User: The target is a DUF4286 family protein from Actinomycetes. Its sequence is: MRYLMIAQTTPVEGRDDEFNAWYDGEHLKDVLAIPGFVAAERFEVASGEAPFKYYAFYEVEAESIGEIWAAAGRMRDSMATTEALGKTGAFILSPLGSRVTGADFTNAPAG

The starting design is a 74-residue minibinder: SEEAEREAKIEAEIRRVARLLRRFRENEGLDDEDLEDVAYAMLWNFYFSLGLFEDFDEVFEELWERVKALLDAR

A model of the two together, with the target as the first chain:
């Protein structure tokens, strides 16, 4: 089953460049080495009020949610760290349905 | 106090993690080593969400003992 893990971070004040360099240069590789983590995409909050400044979306293929957490915990000694990290956390989203697009609705059967 | 509020949040998270681990054991068949790995990942994410100290491996030993006590209690 496909899950999303959302990692959210507000780096130590004034250390965004260091945090982002570490994330892109080391952390993404470490996370994607965890069994089941198949893709990542990073974002910065551009507008609106959000509780954290930076977001990473990980696509995870796993049999269960507990398996995802166990795999991440098992890799703890392999993960490079940074003093720029600041406040961070993660949570897992389970799918409610399939990916849809506007085309899925414009091609719906008449009546 | 800030210390009392912090401890209350930690205590609540310990209880939440223990409940989740019981469900993972029952519903997903995770063994004791898997449950410890789950607890590590969850408590790490919780602890750093509070902006706390980075020597988590020592902190985890204490937190894990507290989680296990609840997990084994019922």
């Amino acid at each position: 089953m496909r899950y999303l893990m959302i990692a959210q971070t507000t780096p130590v004040e004034g250390r965004d460049d260091e945090f982002n360099a570490w994330y892109d240069g080391e952390h993404l590789k470490d996370v994607l080495a965890i069994p089941g983590f198949v893709a990542a995409e990073r974002f910065e909050v551009a507008s609106g009020e959000a509780p954290f400044k930076y977001y990473a979306f990980y696509e995870v293929e796993a049999e269960s949610i507990g398996e995802i957490w166990a795999a991440a915990g098992r890799m703890r000694d392999s993960m490079a760290t940074t003093e720029a990290l600041g406040k961070t956390g993660a949570f897992i989203l389970s799918p409610l349905g399939s990916r849809v697009t506007g085309a899925d609705f414009t091609n719906a059967p008449a009546g | 106090s800030e210390e009392a509020e912090r401890e209350a949040k930690i205590e609540a998270e310990i209880r939440r993690v223990a409940r989740l681990l019981r469900r993972f054991r029952e519903n997903e068949g995770l063994d004791d080593e898997d449950l410890e790995d789950v607890a590590y990942a969850m408590l790490w994410n919780f602890y750093f969400s509070l902006g706390l100290f980075e020597d988590f491996d020592e902190v985890f030993e204490e937190l894990w003992e507290r989680v296990k006590a609840l997990l084994d209690a019922r």

Where does it sit on the target?

Reply: The site spans a target helix, from Ile65 to Arg76, and a loop and strand from Leu85 to Ala90. The binder's first helix and the following loop meet the start of the target helix, while its second helix runs past the target's Trp69 to the strand. All structures and binding outcomes here are computed, and none is measured.

User: Suppose I claim that changing the binder's Phe24 to Ile leaves predicted binding about equal. True or false?

Reply: False; the variant is predicted to bind far worse. Phe24, in the first helix, rests against the target's Ile65 and Gly66. Ile reaches only Gly66, and the binder's Glu28 and Leu30 lose their contacts with that glycine. The ring's reach probably helps seat this whole corner. The starting design remains the baseline.

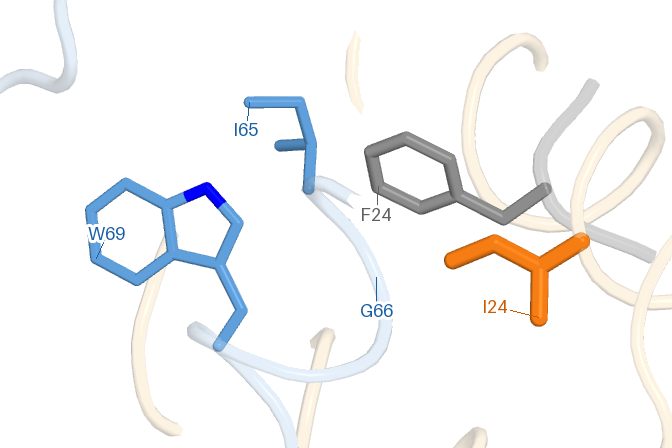
Phe24 to Ile beside the target's Ile65, Gly66 and Trp69, with the old side chain gray, the new one orange and target residues blue. Each close-up shows one of several predicted models, with close polar atoms joined by dashes; the text counts only contacts that most of the models share.

User: Do Glu28 to Gln and Glu54 to Tyr together leave affinity intact?

Reply: Yes, predicted affinity is about the same. At position 28 in the first helix, Gln keeps Glu's hydrogen bonds to the target's Ser64 and Gly66 backbone, suggesting that the charge is dispensable. Binder loop position 54 has no steady target contact either way, though neighboring Phe53 gains one with the target's Lys87. Neither substitution is kept.

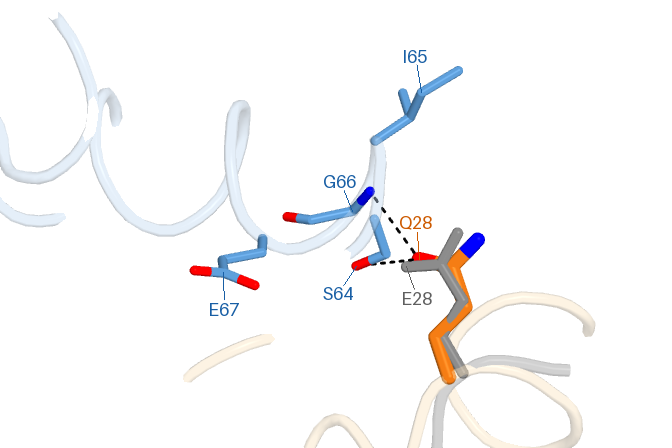
Glu28 to Gln, with the target's Ser64, Ile65, Gly66 and Glu67.

User: Up, down or flat: how does Leu30 to Asn affect binding?

Reply: Far down, in the prediction. Leu30, in the loop after the first helix, covers the target's Gly66, whereas Asn finds no stable partner. The binder's Glu28 also loses its hydrogen bond to Gly66. Glycine leaves a shallow surface that a nonpolar side chain may cover better than a polar amide.

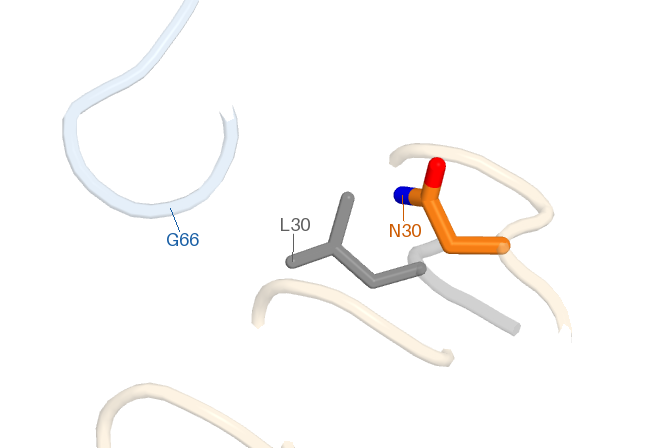
Leu30 to Asn, with the target's Gly66.

User: True or false: the Phe48 to Met variant and the baseline bind about equally?

Reply: True, as modelled. Both residues, late in the second helix, lie against the target's Thr88 and form a backbone-to-backbone hydrogen bond with it. A flexible nonpolar chain can apparently stand in for the ring. The baseline keeps Phe.

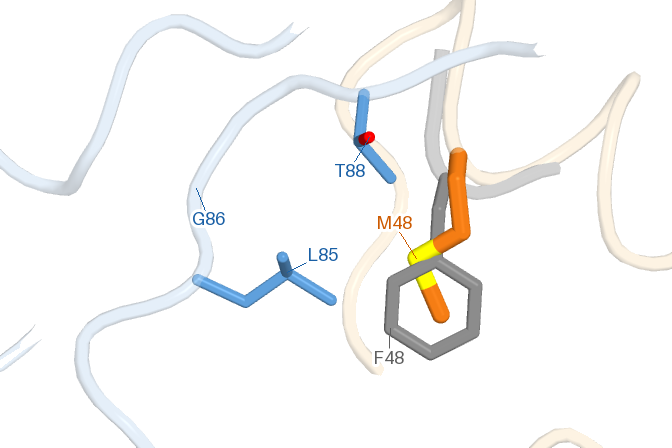
Phe48 to Met, with the target's Leu85, Gly86 and Thr88.

User: Does affinity hold with Asp37 to Phe plus Phe48 to Ser?

Reply: No, predicted affinity drops. Asp37, in the second helix, forms salt bridges with the target's Arg74 and Arg76. Phe still touches the target's Ala70, Gly73 and Arg74 but cannot pair with a charge. Ser48 retains the contacts with the target's Thr88 while offering less nonpolar surface. Either change could be responsible.

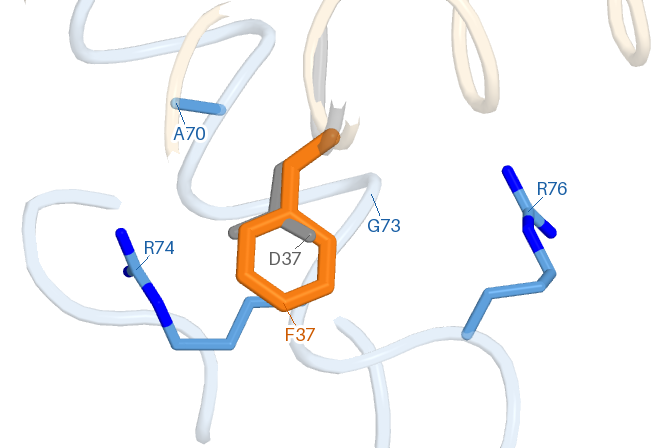
Asp37 to Phe, with the target's Ala70, Gly73, Arg74 and Arg76.

User: Is binding up, down or flat with Asp37 to Glu and Phe48 to Ile?

Reply: Predicted binding is sharply down. The variant cannot be placed reliably on the target, so there are no new contacts to compare with the old salt bridges and strand contacts. Preserving charge at one position and nonpolar character at the other is not enough, and the two effects cannot be separated.

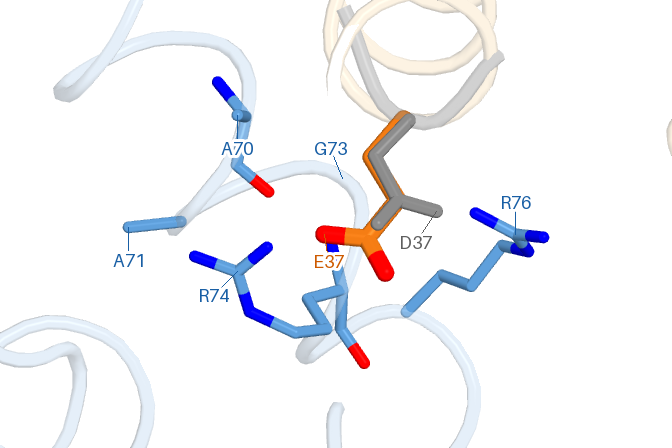
Asp37 to Glu, laid onto the baseline's pose, with the target's Ala70, Gly73, Arg74 and Arg76.

User: Claim: a variant with Asp37 to His and Met42 to Leu binds about as well as the baseline. True or false?

Reply: False; it is predicted to bind better. His37 gives up the salt bridges but stays against the target's Ala70, Gly73 and Arg74. Leu42, also in the second helix, meets the target's Trp69 as Met did. The binder's Phe24 now reaches Trp69 too, and its Asp34 touches Ala70. A closer fit around the tryptophan may explain the gain, though this variant isolates neither substitution. Both enter the baseline.

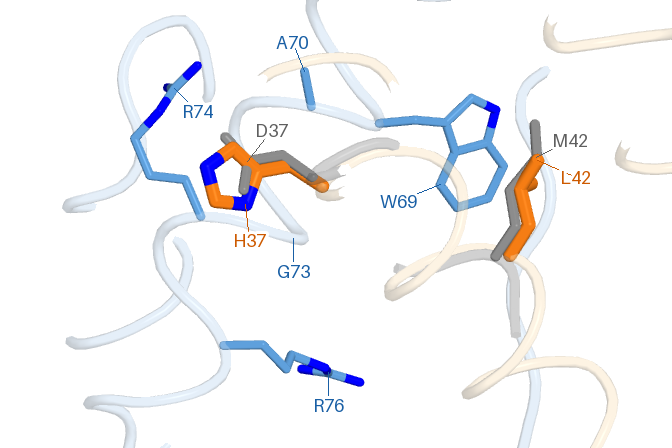
Asp37 to His and Met42 to Leu, with the target's Trp69, Ala70, Gly73, Arg74 and Arg76.

User: Do Leu30 to Phe and His37 to Tyr preserve that baseline's affinity?

Reply: No, computed affinity falls steeply. Each new ring keeps its predecessor's partners, but the binder's Phe24 parts from the target's Trp69, and its Glu28 loses the hydrogen bond to the target's Gly66. Extra bulk at either position may displace the first helix.

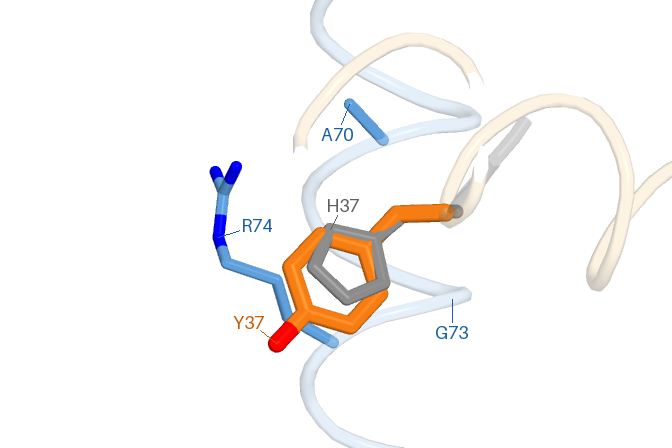
His37 to Tyr, with the target's Ala70, Gly73 and Arg74.

User: Phe53 to Glu: up, down or flat?

Reply: Down, by a large predicted margin. In the baseline, Phe53 sits in the loop after the second helix and leans on the target's Gly86. Glu only grazes the target's Glu83. This likely removes a useful nonpolar cover from the target loop, and bringing two acids together may add to the cost.

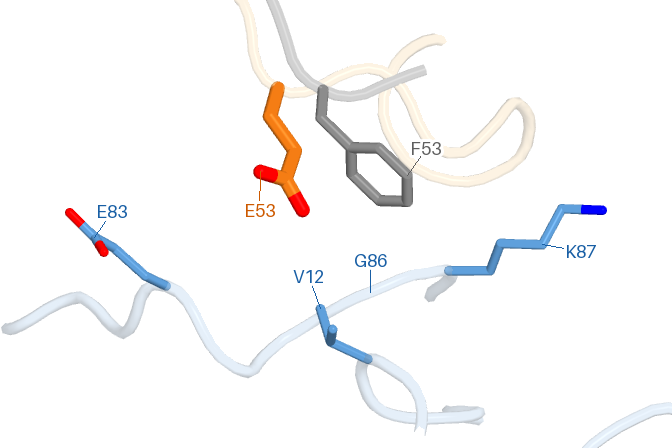
Phe53 to Glu, with the target's Val12, Glu83, Gly86 and Lys87.

User: Val38 to Tyr binds about the same as the baseline. True or false?

Reply: False; modelled binding is far worse. Val38, in the second helix, faces the target's Trp69 and Ala70. With Tyr, no dependable arrangement of the complex emerges, so contacts cannot show the cause. A plausible inference is that the ring has no room between the helices.

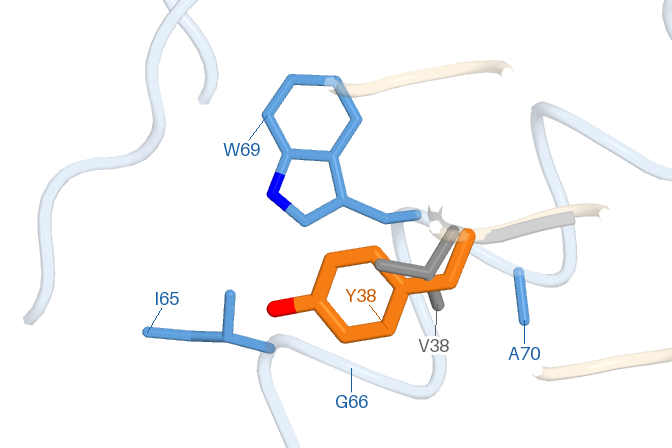
Val38 to Tyr, with the target's Ile65, Gly66, Trp69 and Ala70.

User: Does His37 to Gln leave affinity intact?

Reply: No, it is predicted to drop. Gln keeps the contacts with the target's Ala70, Gly73 and Arg74, and even adds hydrogen bonds to its Arg74 backbone and Arg76. The contacts do not explain the loss, though His's flat ring may suit this surface better. Added hydrogen bonds need not help, since they replace bonds to water.

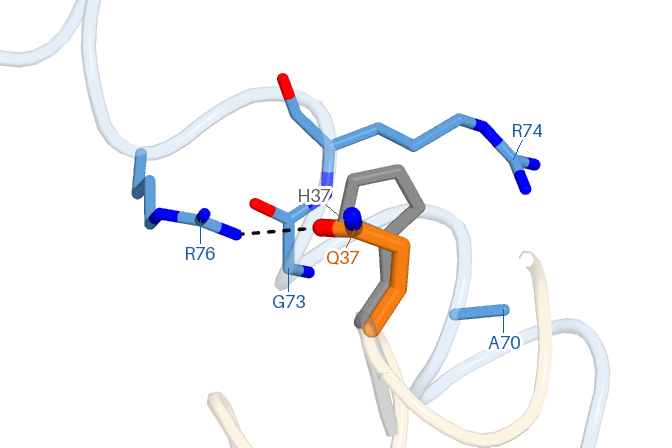
His37 to Gln, with the target's Ala70, Gly73, Arg74 and Arg76.

User: Which way does binding go with Glu28 to Gln and Leu42 to Met: up, down or flat?

Reply: Far down, by prediction. Gln28 keeps its hydrogen bonds and Met42 still meets the target's Trp69, but the binder's Phe24 loses Trp69 and its His37 loses the target's Ala70. Since Gln28 is tolerated in the earlier pairing, suspicion falls on Met42. Leu may organize the fit around Trp69, although it is never tested alone.

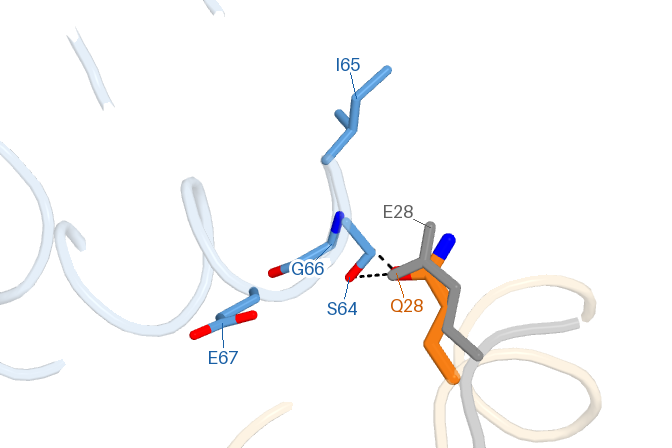
Glu28 to Gln, with the target's Ser64 through Glu67.

User: True or false: His37 to Ile with Phe48 to Val roughly matches the baseline?

Reply: False; expected binding is much weaker. Of His37's target partners, Ile retains only Gly73. Val48 touches the target's Phe52 instead of Thr88. The binder's Trp44 stops nestling against the target's Leu85 and Thr88, though it gains a hydrogen bond to the Thr88 backbone. Both new residues branch close to the backbone, which may alter how the second helix sits.

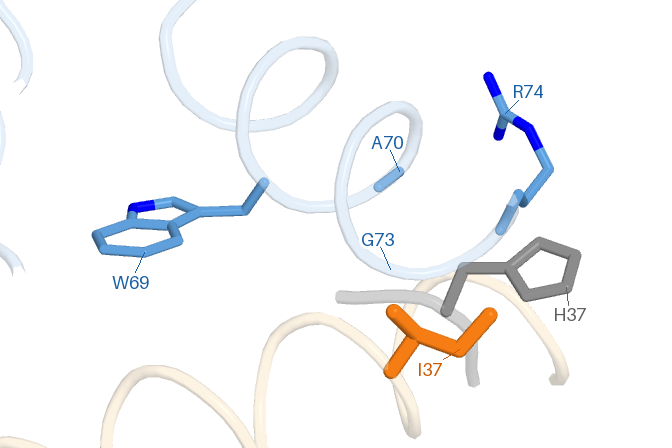
His37 to Ile, with the target's Trp69, Ala70, Gly73 and Arg74.

User: Is affinity preserved with Phe53 to Leu?

Reply: No, predicted affinity drops greatly. Leu loses the contact with the target's Gly86 and finds no lasting replacement. The binder's Phe48 gains the target's Lys87 but loses its hydrogen bond to Thr88, while binder residues Asn45 and Phe24 lose packing against the target's Ala90 and Trp69, respectively. Taken with the Glu variant, this suggests that position 53 needs the ring's size or shape, beyond being nonpolar.

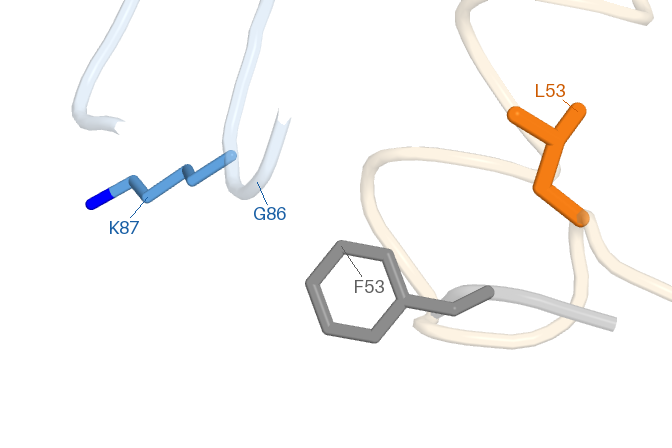
Phe53 to Leu, with the target's Gly86 and Lys87.

User: Up, down or flat for His37 to Thr?

Reply: Down, as computed. Thr touches the same target residues, Ala70, Gly73 and Arg74, and the binder's Asn45 gains a contact with the target's Trp69. The contacts offer no clear cause, but as with Gln, the replacement may cover the patch less well than His.

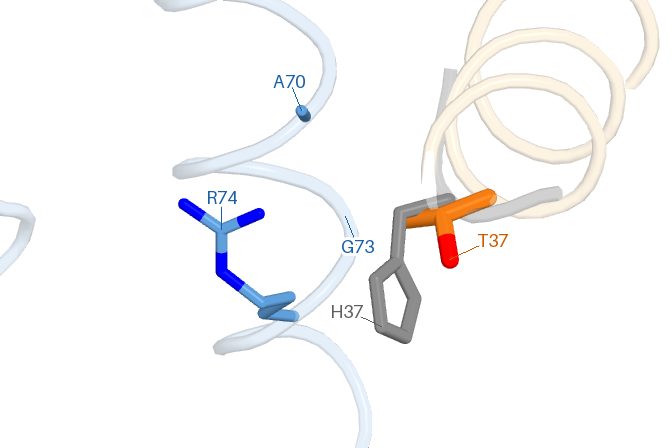
His37 to Thr, with the target's Ala70, Gly73 and Arg74.

User: Claim: Phe24 to Val makes little difference to binding. True or false?

Reply: False; predicted binding is far weaker. Phe24 spans the target's Ile65, Gly66 and Trp69, while Val touches only Gly66. As with Ile at this position, a shorter branched side chain seems unable to reach the nonpolar residues flanking the glycine.

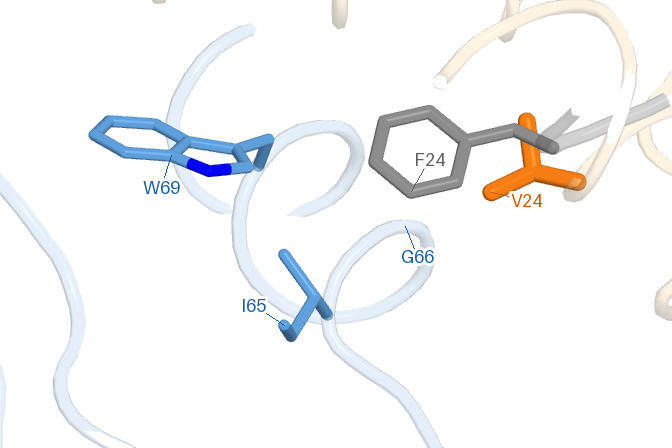
Phe24 to Val, with the target's Ile65, Gly66 and Trp69.

User: Does Val38 to Ala leave affinity where it is?

Reply: No, predicted affinity actually increases. Ala keeps Val's contacts with the target's Trp69 and Ala70, so no new partner explains the gain. A methyl group may let the helices sit more comfortably together, consistent with the result for bulky Tyr, and Ala also favors helix formation more than Val. Ala38 joins His37 and Leu42 in the baseline.

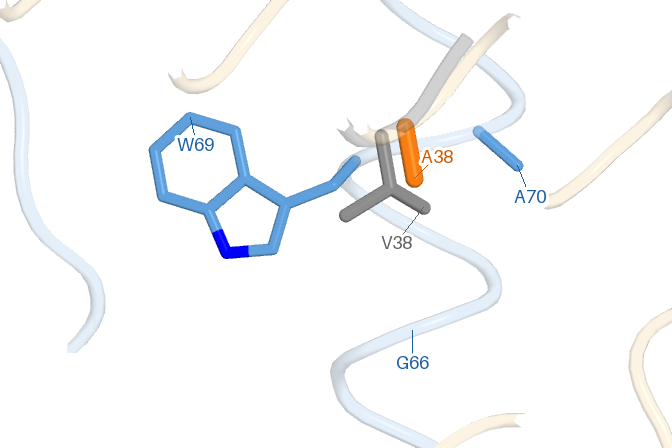
Val38 to Ala, with the target's Gly66, Trp69 and Ala70.

User: With Phe24 to Tyr and Glu28 to Arg, is binding up, down or flat?

Reply: The prediction is down. Tyr24 keeps the target's Gly66 and Trp69 but loses Ile65. Arg28 still touches the target's Ser64, without the hydrogen bonds to Ser64 and Gly66. The start of a helix exposes backbone NH groups, which probably suits acceptors such as Glu or Gln better than Arg. Either substitution could contribute.

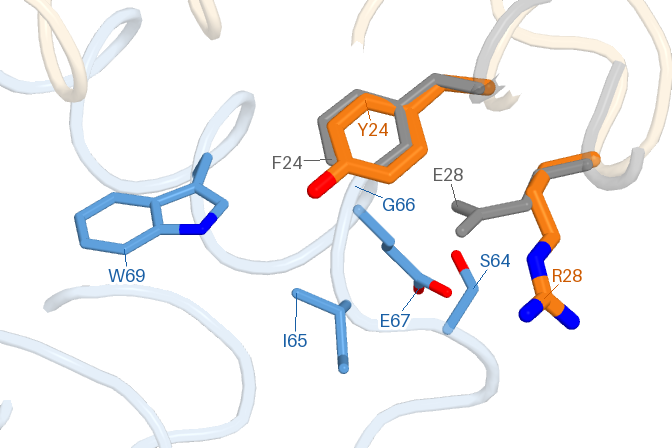
Phe24 to Tyr and Glu28 to Arg, with the target's Ser64, Ile65, Gly66 and Trp69.

User: True or false: Leu30 to Phe plus Phe48 to Asn binds about as well as the baseline?

Reply: False; it is predicted to bind worse. Phe30 touches the target's Ala70 as well as Gly66, and Asn48 stays against the target's Thr88, adding a backbone hydrogen bond that this baseline lacks. However, the binder's Phe24 loses the target's Ile65 and Trp69, and its Glu28 loses the bond to Gly66. Similar losses in the other Phe30 variant suggest crowding by that ring, though neither variant isolates it.

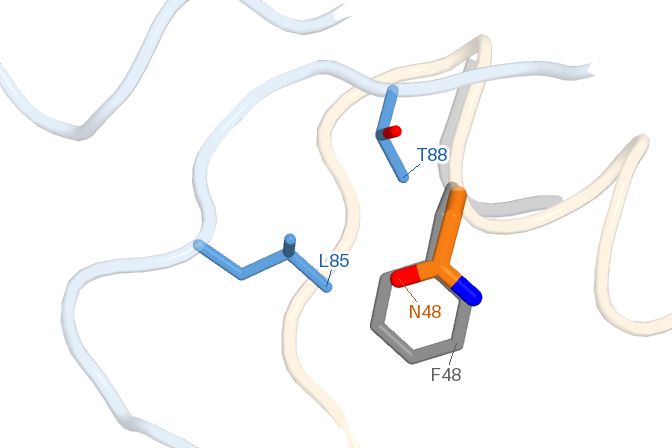
Phe48 to Asn, with the target's Leu85 and Thr88.

User: Which design comes out best overall?

Reply: The one carrying Asp37 to His, Val38 to Ala and Met42 to Leu. It is predicted to bind far better than the start, and its interface is modelled with confidence. Its sequence is: SEEAEREAKIEAEIRRVARLLRRFRENEGLDDEDLEHAAYALLWNFYFSLGLFEDFDEVFEELWERVKALLDAR

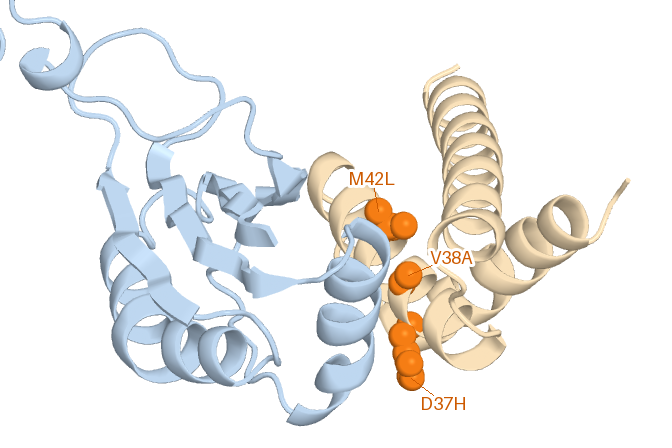
The whole final complex, with the target pale blue, the binder pale orange and the side chains that differ from the start as orange spheres.

User: What does this target want from a binder?

Reply: The predictions favor a close nonpolar fit around the target's Ile65, Gly66, Trp69 and Ala70. On the binder, that means Phe at 24, Leu at 30, a small Ala at 38 and probably Leu at 42, with a hydrogen bond acceptor at 28. At binder position 37, His is favored over Gln or Thr, and a salt bridge there appears unnecessary.

Along the target's loop and strand, the predictions favor Phe at binder position 53, while position 48 accepts Phe or, in the starting design, Met. The binder's Trp44, Asn45 and Ser49 also line this stretch, and its Asp34, Tyr40 and Ala41 meet the target helix, but their preferences are untested.

The predictions argue against shrinking the binder's Phe24, replacing its Phe53 with Leu or Glu, putting polar Asn at 30 or placing a large ring at 38. Less certainly, since they come only in pairs, they also disfavor Phe at 30 and Arg at 28.